# Fitting an antibody to ribosomal protein bS16

The target is bS16, a small ribosomal subunit protein from Ruthia magnifica, and the binder is an antibody Fv. All structures and outcomes here are computed from modelled interfaces, not measured.

Target sequence: MVKIRLARGGAKKKPFYLIVATDSRKRRDSGYYIERLGYFNPVAHGQEVRLTIEKDRFAYWTSKGAQISDRVKQLVKEFKDPSIYEKRVAT

Starting design: VH: EVQLVQSGAEVKKPGSSVKVSCKASGGTLDYAIINWVRQAPGQGLEWMGGINLSYDLTNYAQKFQGRVTITADESTSTAYMELSSLRSEDTAVYFCARSLRGPTEEEDIWGQGTMVTVSS VL: QSVLTQPPSASGTPGLRVTISCSGSSSNINGFLINWYQHLPGTAPKLLIHSFFNRPSGVPDRFSGSKSGTSASLAISGLQSEDEADYYCAADRGSYSSEVFGGGTKLTVL

In silico complex, binder last:
């Protein structure tokens, strides 16, 4: 079974997250994933991209019945409508 | 130790096709991506395409779309790259590379390269 | 026109530090991961750095990667004569949808 979830990508000075398709039969912390579908930098500033999603690859895995984690679902909504994030940080 | 062993050098005529094999030994291709990269004489590295053998996912560089076909046989742990309609500018060393993908560790193993010469 | 721009050559002195740059537009480097490869003549390329900063097992810690805006850099400290090679950055989309190599940098150790 394939899951779409976040994985920690950066470890040094600027940690960021990978959006990954994983096989649920593999250990979560083994460092393995099938495919990277995007990334999320929660502390992005300046020219840094906060969020990117590979739309066609994401759609492929969802069409195959991949389960999407709650955190990734939130990020997909934000990717489609950035105003969701802007409202949250304005309050 | 996993190694990638490629088929031997080939001399081809313009307009023909070449099929290069890439066999993994000492391991498996499960969850790995096999990429094909070439280098023409005096030129840089050029990505041609890749395949994820376990999920039958392929992608090709736009430059080679329609001329390149990348396949794999999981039972023999062998990937193949076929390039058709060969031209003299396709003379190059062709590499396969295996990537085992992970967010904190990545393995990248390269074959020895296959020289393909296209001449009349 | 190359999507990723590297200087065509660089030089360094043994024991010192050299930095090789890789730059591109926001669409080809910002939002993608950058890998670095070493290519010695007559051999296969070797992965030095993946995902901007990470060294695979077996790569000496004198190789390091960094990221700033639309640029990435490879640094080599304690430069050695065997470091004389071609160095490539590559934009990695992570979905085998493409890996775009820069033009390469020929490093000479003087």
């Amino acid at each position: 079974m394939v899951k779409i979830r976040l994985a920690r990508g950066g470890a040094k000075k600027k940690p960021f997250y990978l959006i990954v398709a994983t096989d649920s039969r593999k250990r979560r912390d083994s460092g393995y994933y099938i495919e990277r579908l995007g990334y999320f930098n929660p502390v992005a500033h300046g020219q840094e991209v906060r969020l990117t999603i590979e739309k066609d690859r994401f759609a492929y895995w969802t069409s195959k019945g991949a389960q999407i984690s709650d955190r990734v679902k939130q990020l997909v909504k934000e990717f489609k409508d950035p105003s969701i994030y802007e409202k949250r940080v304005a309050t | 130790e996993v190694q990638l062993v490629q088929s031997g050098a080939e001399v081809k005529k313009p307009g023909s096709s070449v099929k290069v094999s890439c066999k993994a030994s000492g391991g498996t291709l499960d969850y790995a991506i096999i990429n094909w990269v070439r280098q023409a004489p005096g030129q840089g590295l050029e990505w041609m395409g890749g395949i994820n053998l376990s999920y039958d996912l392929t992608n090709y560089a736009q430059k080679f779309q329609g001329r390149v076909t990348i396949t794999a046989d999981e039972s023999t742990s062998t990937a193949y790259m076929e390039l058709s309609s060969l031209r003299s500018e396709d003379t190059a060393v062709y590499f396969c590379a295996r990537s085992l993908r992970g967010p904190t560790e990545e393995e990248d193993i390269w074959g020895q390269g296959t020289m393909v010469t296209v001449s009349s | 026109q190359s999507v990723l721009t590297q200087p065509p050559s660089a030089s360094g002195t043994p024991g010192l530090r050299v930095t090789i740059s890789c730059s591109g537009s926001s669409s080809n480097i910002n939002g993608f991961l950058i890998n670095w490869y070493q290519h010695l003549p007559g051999t296969a390329p070797k992965l030095l750095i993946h995902s901007f900063f990470n060294r695979p097992s077996g790569v000496p810690d004198r190789f390091s990667g960094s990221k700033s805006g639309t640029s990435a850099s490879l640094a080599i400290s304690g430069l050695q004569s065997e470091d004389e090679a071609d160095y490539y950055c590559a934009a990695d989309r992570g979905s085998y949808s493409s890996e775009v190599f820069g033009g390469g940098t020929k490093l000479t150790v003087l």

Numbering runs sequentially along each chain. Antibody residues are marked heavy or light, and all others are the target's.

At the start, heavy Arg101 pairs backbones with Tyr33, flanked by heavy Leu100 on Tyr32 and heavy Pro103 on Ala7 and Tyr33. Heavy Tyr55 reaches Asp23, Ile34 and Trp61. Light Leu33, light Phe52 and light Phe53 gather around Phe16, while light CDR3 hydrogen-bonds to the strand carrying Glu35 and Arg36.

## Heavy arginine 101 to tyrosine; light asparagine 30 to glycine, arginine 93 to leucine, glycine 94 to alanine

What follows from changing residues that bond to Tyr33, Gln47, Glu54 and Arg36, respectively?

The modelled interface deteriorates, and no reliable pose emerges. Losing a salt bridge and a side-chain hydrogen bond may contribute. The starting design remains the current lead.

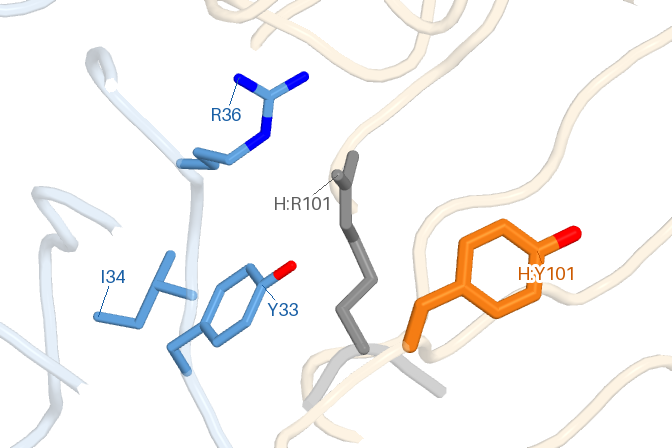
Heavy arginine 101 to tyrosine, overlaid on the earlier pose near Tyr33 and Arg36, with the old side chain gray, the new orange and target residues blue. Only one of the repeated predictions is pictured each time, with dashes for its possible hydrogen bonds; the description keeps to bonds found in a majority of the models.

## Heavy arginine 101 to lysine; light glycine 31 to proline, tyrosine 96 to methionine

Heavy Arg101 holds Tyr33, light Gly31 grazes Arg36 and its neighbours, and light Tyr96 hydrogen-bonds to Glu35. How do their replacements fare?

The modelled interface improves greatly, making this the current lead. Heavy Lys101 preserves the Tyr33 contacts. Light Met96 makes no steady contact, but heavy Tyr55 (leaving Asp23) and light Ser95 now bond to Glu35. Light Pro31 may stiffen its loop, though no mutation can be credited alone.

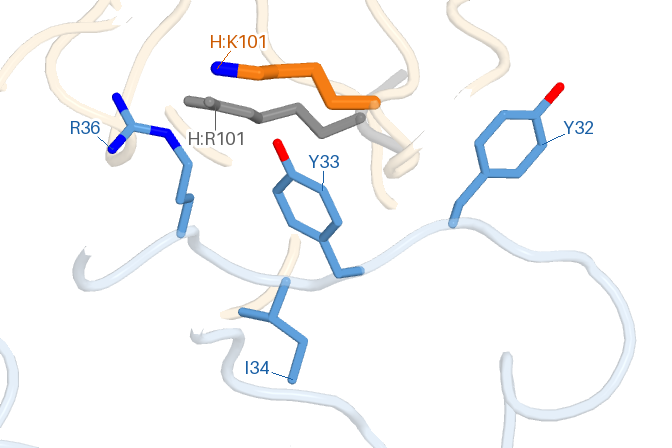
Heavy arginine 101 to lysine beside Tyr32, Tyr33 and Arg36.

## Heavy leucine 57 to methionine; light phenylalanine 32 to serine, phenylalanine 53 to tryptophan, glycine 94 to alanine

Heavy Leu57 and light Phe32 only brush the target, light Phe53 covers Gly10, Ala11 and Phe16, and light Gly94 pairs backbones with Arg36. What does changing them do?

The combination is predicted to boost binding and becomes the current lead. Light Trp53 also reaches Lys14, and light Ala94 rests against Arg36. Added nonpolar contact may outweigh the loss of the Glu54 salt bridge and light Ser95's bond.

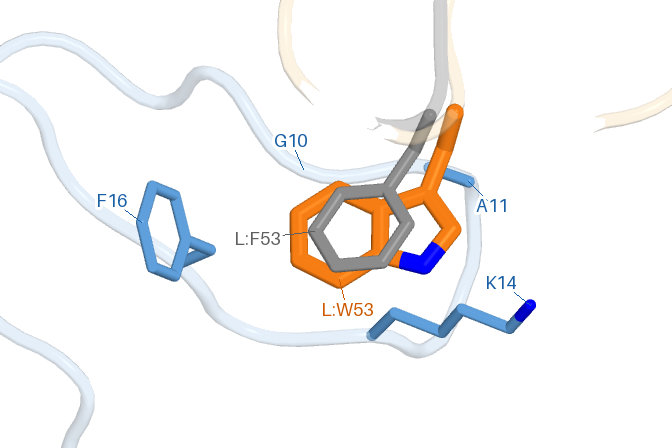
Light phenylalanine 53 to tryptophan among Gly10, Ala11, Lys14 and Phe16.

## Heavy asparagine 52 to proline, tyrosine 55 to arginine, glycine 102 to threonine; light phenylalanine 52 to tryptophan

Heavy Tyr55 bonds to Glu35 and leans on Arg57 and Trp61, while the others touch lightly. Where do these mutations take the design?

It is expected to be a much weaker binder and is dropped. Heavy Arg55 forms a salt bridge with Glu35 but sits near Arg57, probably incurring repulsion. Heavy Thr102 and light Trp52 gain contact, while light-chain contacts with Leu18 and Ala11 disappear.

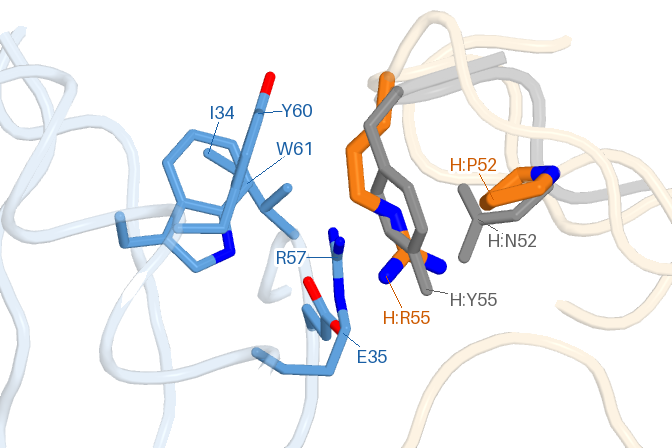
Heavy tyrosine 55 to arginine and asparagine 52 to proline near Glu35, Arg57 and Trp61.

## Heavy glycine 102 to alanine; light leucine 33 to histidine, aspartate 92 to glutamate, arginine 93 to asparagine

Light Leu33 nestles against Phe16, Leu18 and Arg36, light Asp92 salt-bridges Arg36, and the others make glancing contact. What is the effect?

The modelled interface deteriorates sharply, with no dependable pose, so the current lead stays. Polar histidine may suit the greasy Phe16 and Leu18 patch poorly.

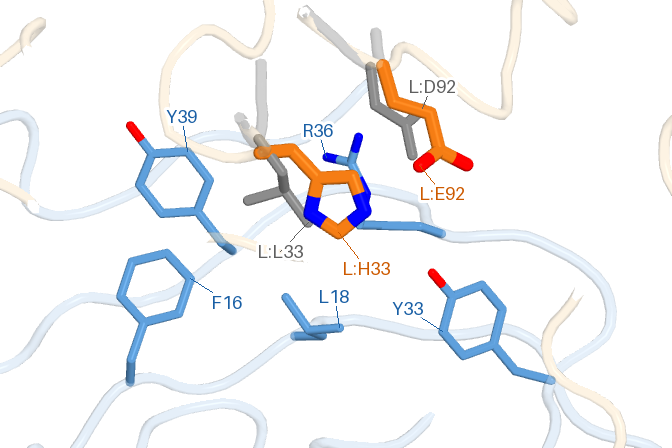
Light leucine 33 to histidine and aspartate 92 to glutamate, overlaid on the earlier pose near Phe16, Leu18 and Arg36.

## Heavy lysine 101 to valine, glycine 102 to leucine, glutamate 106 to proline; light phenylalanine 52 to tyrosine

Only heavy Lys101, on Tyr33, makes substantial contact here. How does the new set compare?

It is predicted to diminish binding greatly and is discarded. With no trustworthy pose, one can only infer that branched side chains and proline distort heavy CDR3.

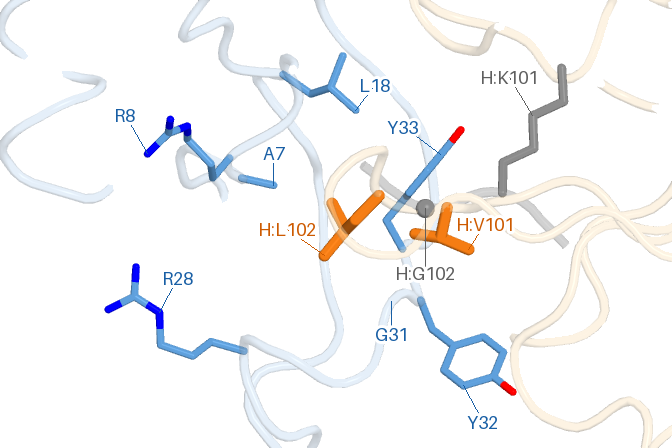
Heavy glycine 102 to leucine and lysine 101 to valine near Gly31, Tyr32 and Tyr33.

## Heavy glycine 102 to aspartate, proline 103 to lysine; light leucine 33 to isoleucine

Heavy Gly102 skims Gly31 through Tyr33, heavy Pro103 sits on Ala7 and Tyr33, and light Leu33 meets Phe16, Leu18 and Arg36. What happens?

A far weaker binder is expected, and it is not kept. The pose is uncertain, but trading proline's compact ring for a flexible, charged chain could spoil the fit.

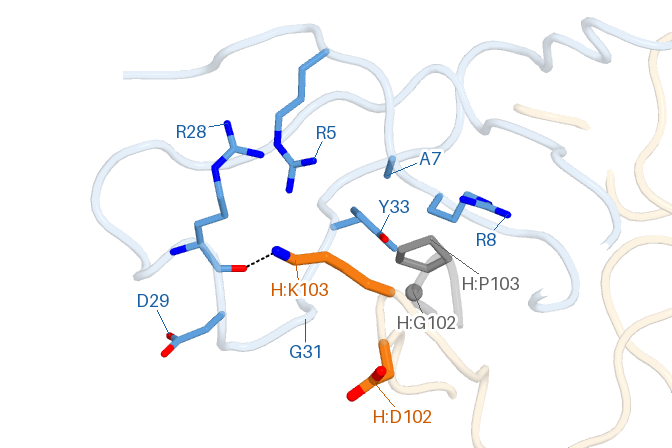
Heavy proline 103 to lysine and glycine 102 to aspartate near Arg5, Ala7 and Tyr33.

## Heavy tyrosine 55 to asparagine, threonine 104 to serine; light leucine 33 to lysine, arginine 93 to tyrosine

Heavy Tyr55 and light Leu33 lie against Trp61 and Phe16 respectively, while the others are peripheral. What comes of swapping them?

The modelled interface deteriorates severely and lacks a settled pose, leaving the current lead in place. Light Lys33 would put positive charge beside Arg36 and nonpolar residues, a likely mismatch.

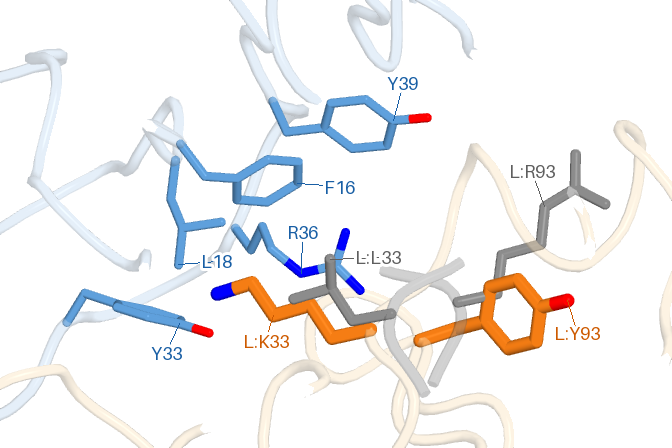
Light leucine 33 to lysine and arginine 93 to tyrosine, overlaid on the earlier pose near Phe16, Leu18 and Arg36.

## Heavy serine 54 to asparagine, tyrosine 55 to asparagine; light aspartate 92 to tryptophan

Heavy Ser54 grazes Ile34, heavy Tyr55 bonds to Glu35, and light Asp92 grips Arg36. How does this design do?

These mutations are predicted to diminish binding steeply and are dropped. No clear pose forms, plausibly because an aromatic contact and a charge pair vanish together.

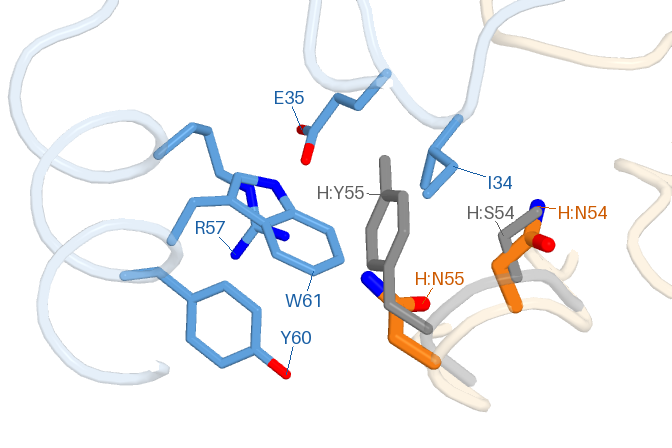
Heavy tyrosine 55 and serine 54, each to asparagine, overlaid on the earlier pose near Ile34, Glu35 and Trp61.

## Heavy asparagine 52 to serine, glutamate 105 to alanine, glutamate 106 to tyrosine

Heavy Asn52 just reaches Ile34, and both glutamates brush Tyr32. What does replacing them bring?

The design is expected to be a much weaker binder, has no reliable pose and is set aside. Such faint original contacts do not explain the result.

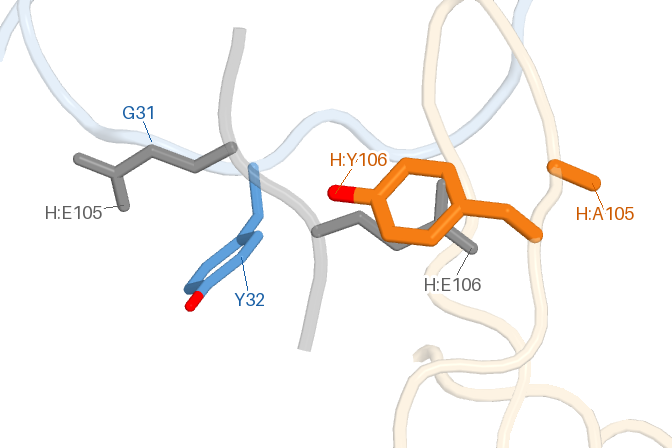
Heavy glutamate 105 to alanine and glutamate 106 to tyrosine, overlaid on the earlier pose near Gly31 and Tyr32.

## Heavy leucine 100 to glycine, glycine 102 to serine; light aspartate 92 to glutamate

Heavy Leu100 presses on Tyr32, heavy Gly102 skims it, and light Asp92 salt-bridges Arg36. How does the interface respond?

The modelled interface deteriorates, so the current lead stands. Heavy Ser102 meets Gly31, and hydrogen bonds appear to Asp23 and Ile34. Losing leucine's Tyr32 contact and the salt bridge probably costs more, although light Glu92 keeps its backbone bond.

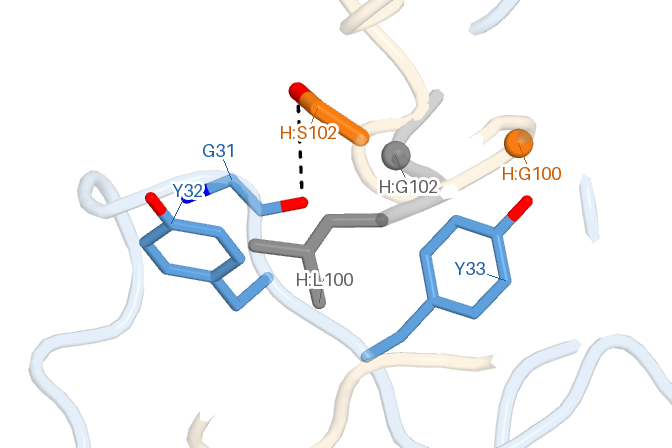
Heavy glycine 102 to serine and leucine 100 to glycine beside Gly31, Tyr32 and Tyr33.

## Heavy lysine 101 to arginine, glutamate 106 to proline; light tryptophan 53 to asparagine, alanine 94 to glycine

These residues respectively hold Tyr33, graze Tyr32, cover Phe16 and its neighbours, and touch Arg36. What do the substitutions yield?

They are predicted to diminish binding heavily and are not carried forward. No convincing pose results. Two restore starting residues, so suspicion falls more on the proline and the lost aromatic ring.

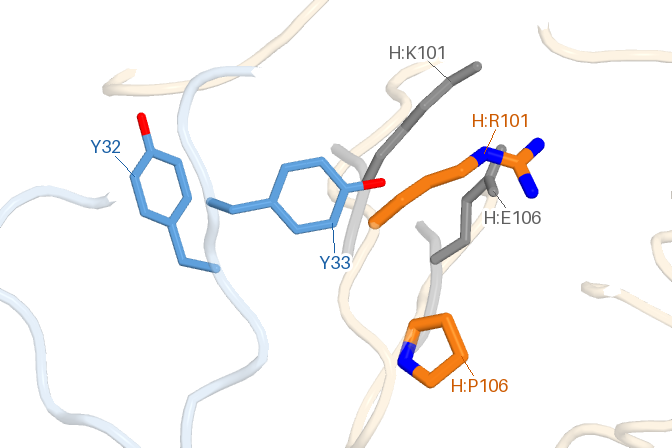
Heavy lysine 101 to arginine and glutamate 106 to proline near Tyr32 and Tyr33.

## Heavy tyrosine 55 to glutamine, proline 103 to leucine; light asparagine 30 to valine

Heavy Tyr55 spans Glu35, Arg57 and Trp61, heavy Pro103 meets Ala7 and Tyr33, and light Asn30 touches Tyr39 and Val49. What is the outcome?

The modelled interface deteriorates greatly, and the design is dropped. Light Val30 preserves its contacts, and heavy Leu103 adds a backbone bond to Gly31. Heavy Gln55 bonds to Arg57 instead of Glu35 and leaves Trp61, suggesting that the ring matters, as may proline's rigidity.

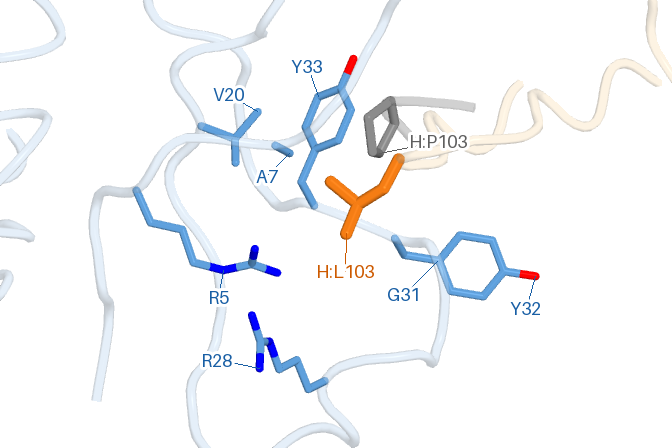
Heavy proline 103 to leucine near Ala7, Gly31 and Tyr33.

## Heavy threonine 58 to leucine, glycine 102 to serine, glutamate 105 to aspartate

Heavy Thr58 makes no steady contact, and the other two brush Tyr32. How does this trio perform?

The design is expected to be a stronger binder and becomes the current lead. Heavy Ser102 settles against Tyr32, while the other positions engage no more than before. That contact may help, but the same serine appeared in an earlier unsuccessful design, so context probably matters.

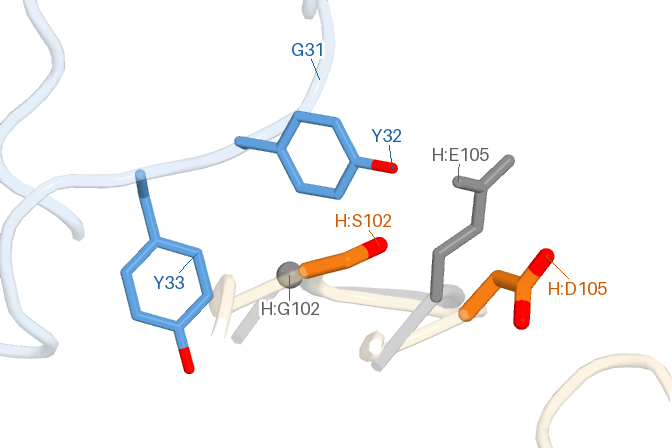
Heavy glycine 102 to serine and glutamate 105 to aspartate beside Gly31, Tyr32 and Tyr33.

## Heavy glutamate 106 to proline; light tryptophan 53 to phenylalanine, methionine 96 to tyrosine

Heavy Glu106 now grazes Tyr33, light Trp53 covers Gly10 and Phe16, and light Met96 meets Glu35 and Arg57. What do these mutations do?

They are predicted to diminish binding and are not kept. Light Phe53 touches more residues and light Tyr96 adds a bond to Arg57, but contacts with Tyr39 and Leu37 disappear. Heavy Pro106, present only in designs that fared worse, may strain its loop.

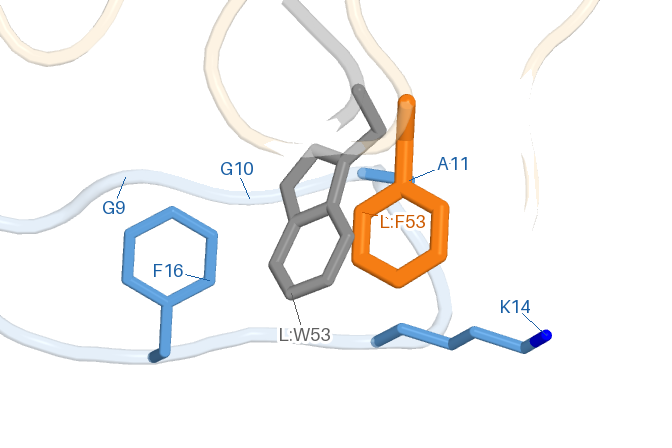
Light tryptophan 53 to phenylalanine among Gly10, Ala11, Lys14 and Phe16.

## What does this target want from a binder?

The best design combines the three retained sets of mutations and is expected to be a far stronger binder than the start.

Final design: VH: EVQLVQSGAEVKKPGSSVKVSCKASGGTLDYAIINWVRQAPGQGLEWMGGINLSYDMLNYAQKFQGRVTITADESTSTAYMELSSLRSEDTAVYFCARSLKSPTDEEDIWGQGTMVTVSS VL: QSVLTQPPSASGTPGLRVTISCSGSSSNINPSLINWYQHLPGTAPKLLIHSFWNRPSGVPDRFSGSKSGTSASLAISGLQSEDEADYYCAADRASMSSEVFGGGTKLTVL

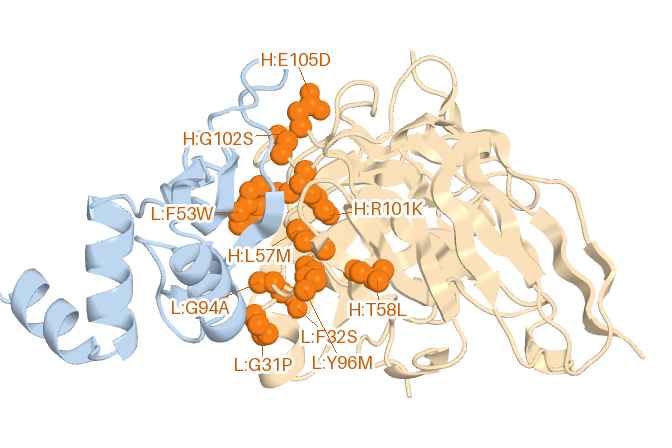
The final complex, with the target pale blue, the binder pale orange and mutated side chains as orange spheres.

Mutations always came in groups, so preferences for single positions are inferences. Around Phe16, the predictions favor leucine at light 33 and aromatic rings at light 52 and 53. Along the Glu35 to Leu37 strand, they favor light Asp92 and light Met96 making backbone hydrogen bonds, with small light Ala94 between them and light Pro31 also bonding to Arg36.

At Tyr32 and Tyr33, they favor nonpolar heavy Leu100 and heavy Pro103, backbone pairing by long-chained heavy Lys101, and a small serine at heavy 102. Heavy 55 does best as tyrosine, which offers a ring to Trp61 and hydrogen-bonds to a nearby acid.

The predictions disfavor positive charge beside Arg36 or Arg57, polar replacements facing Phe16, bulk at heavy 102 and proline at heavy 106.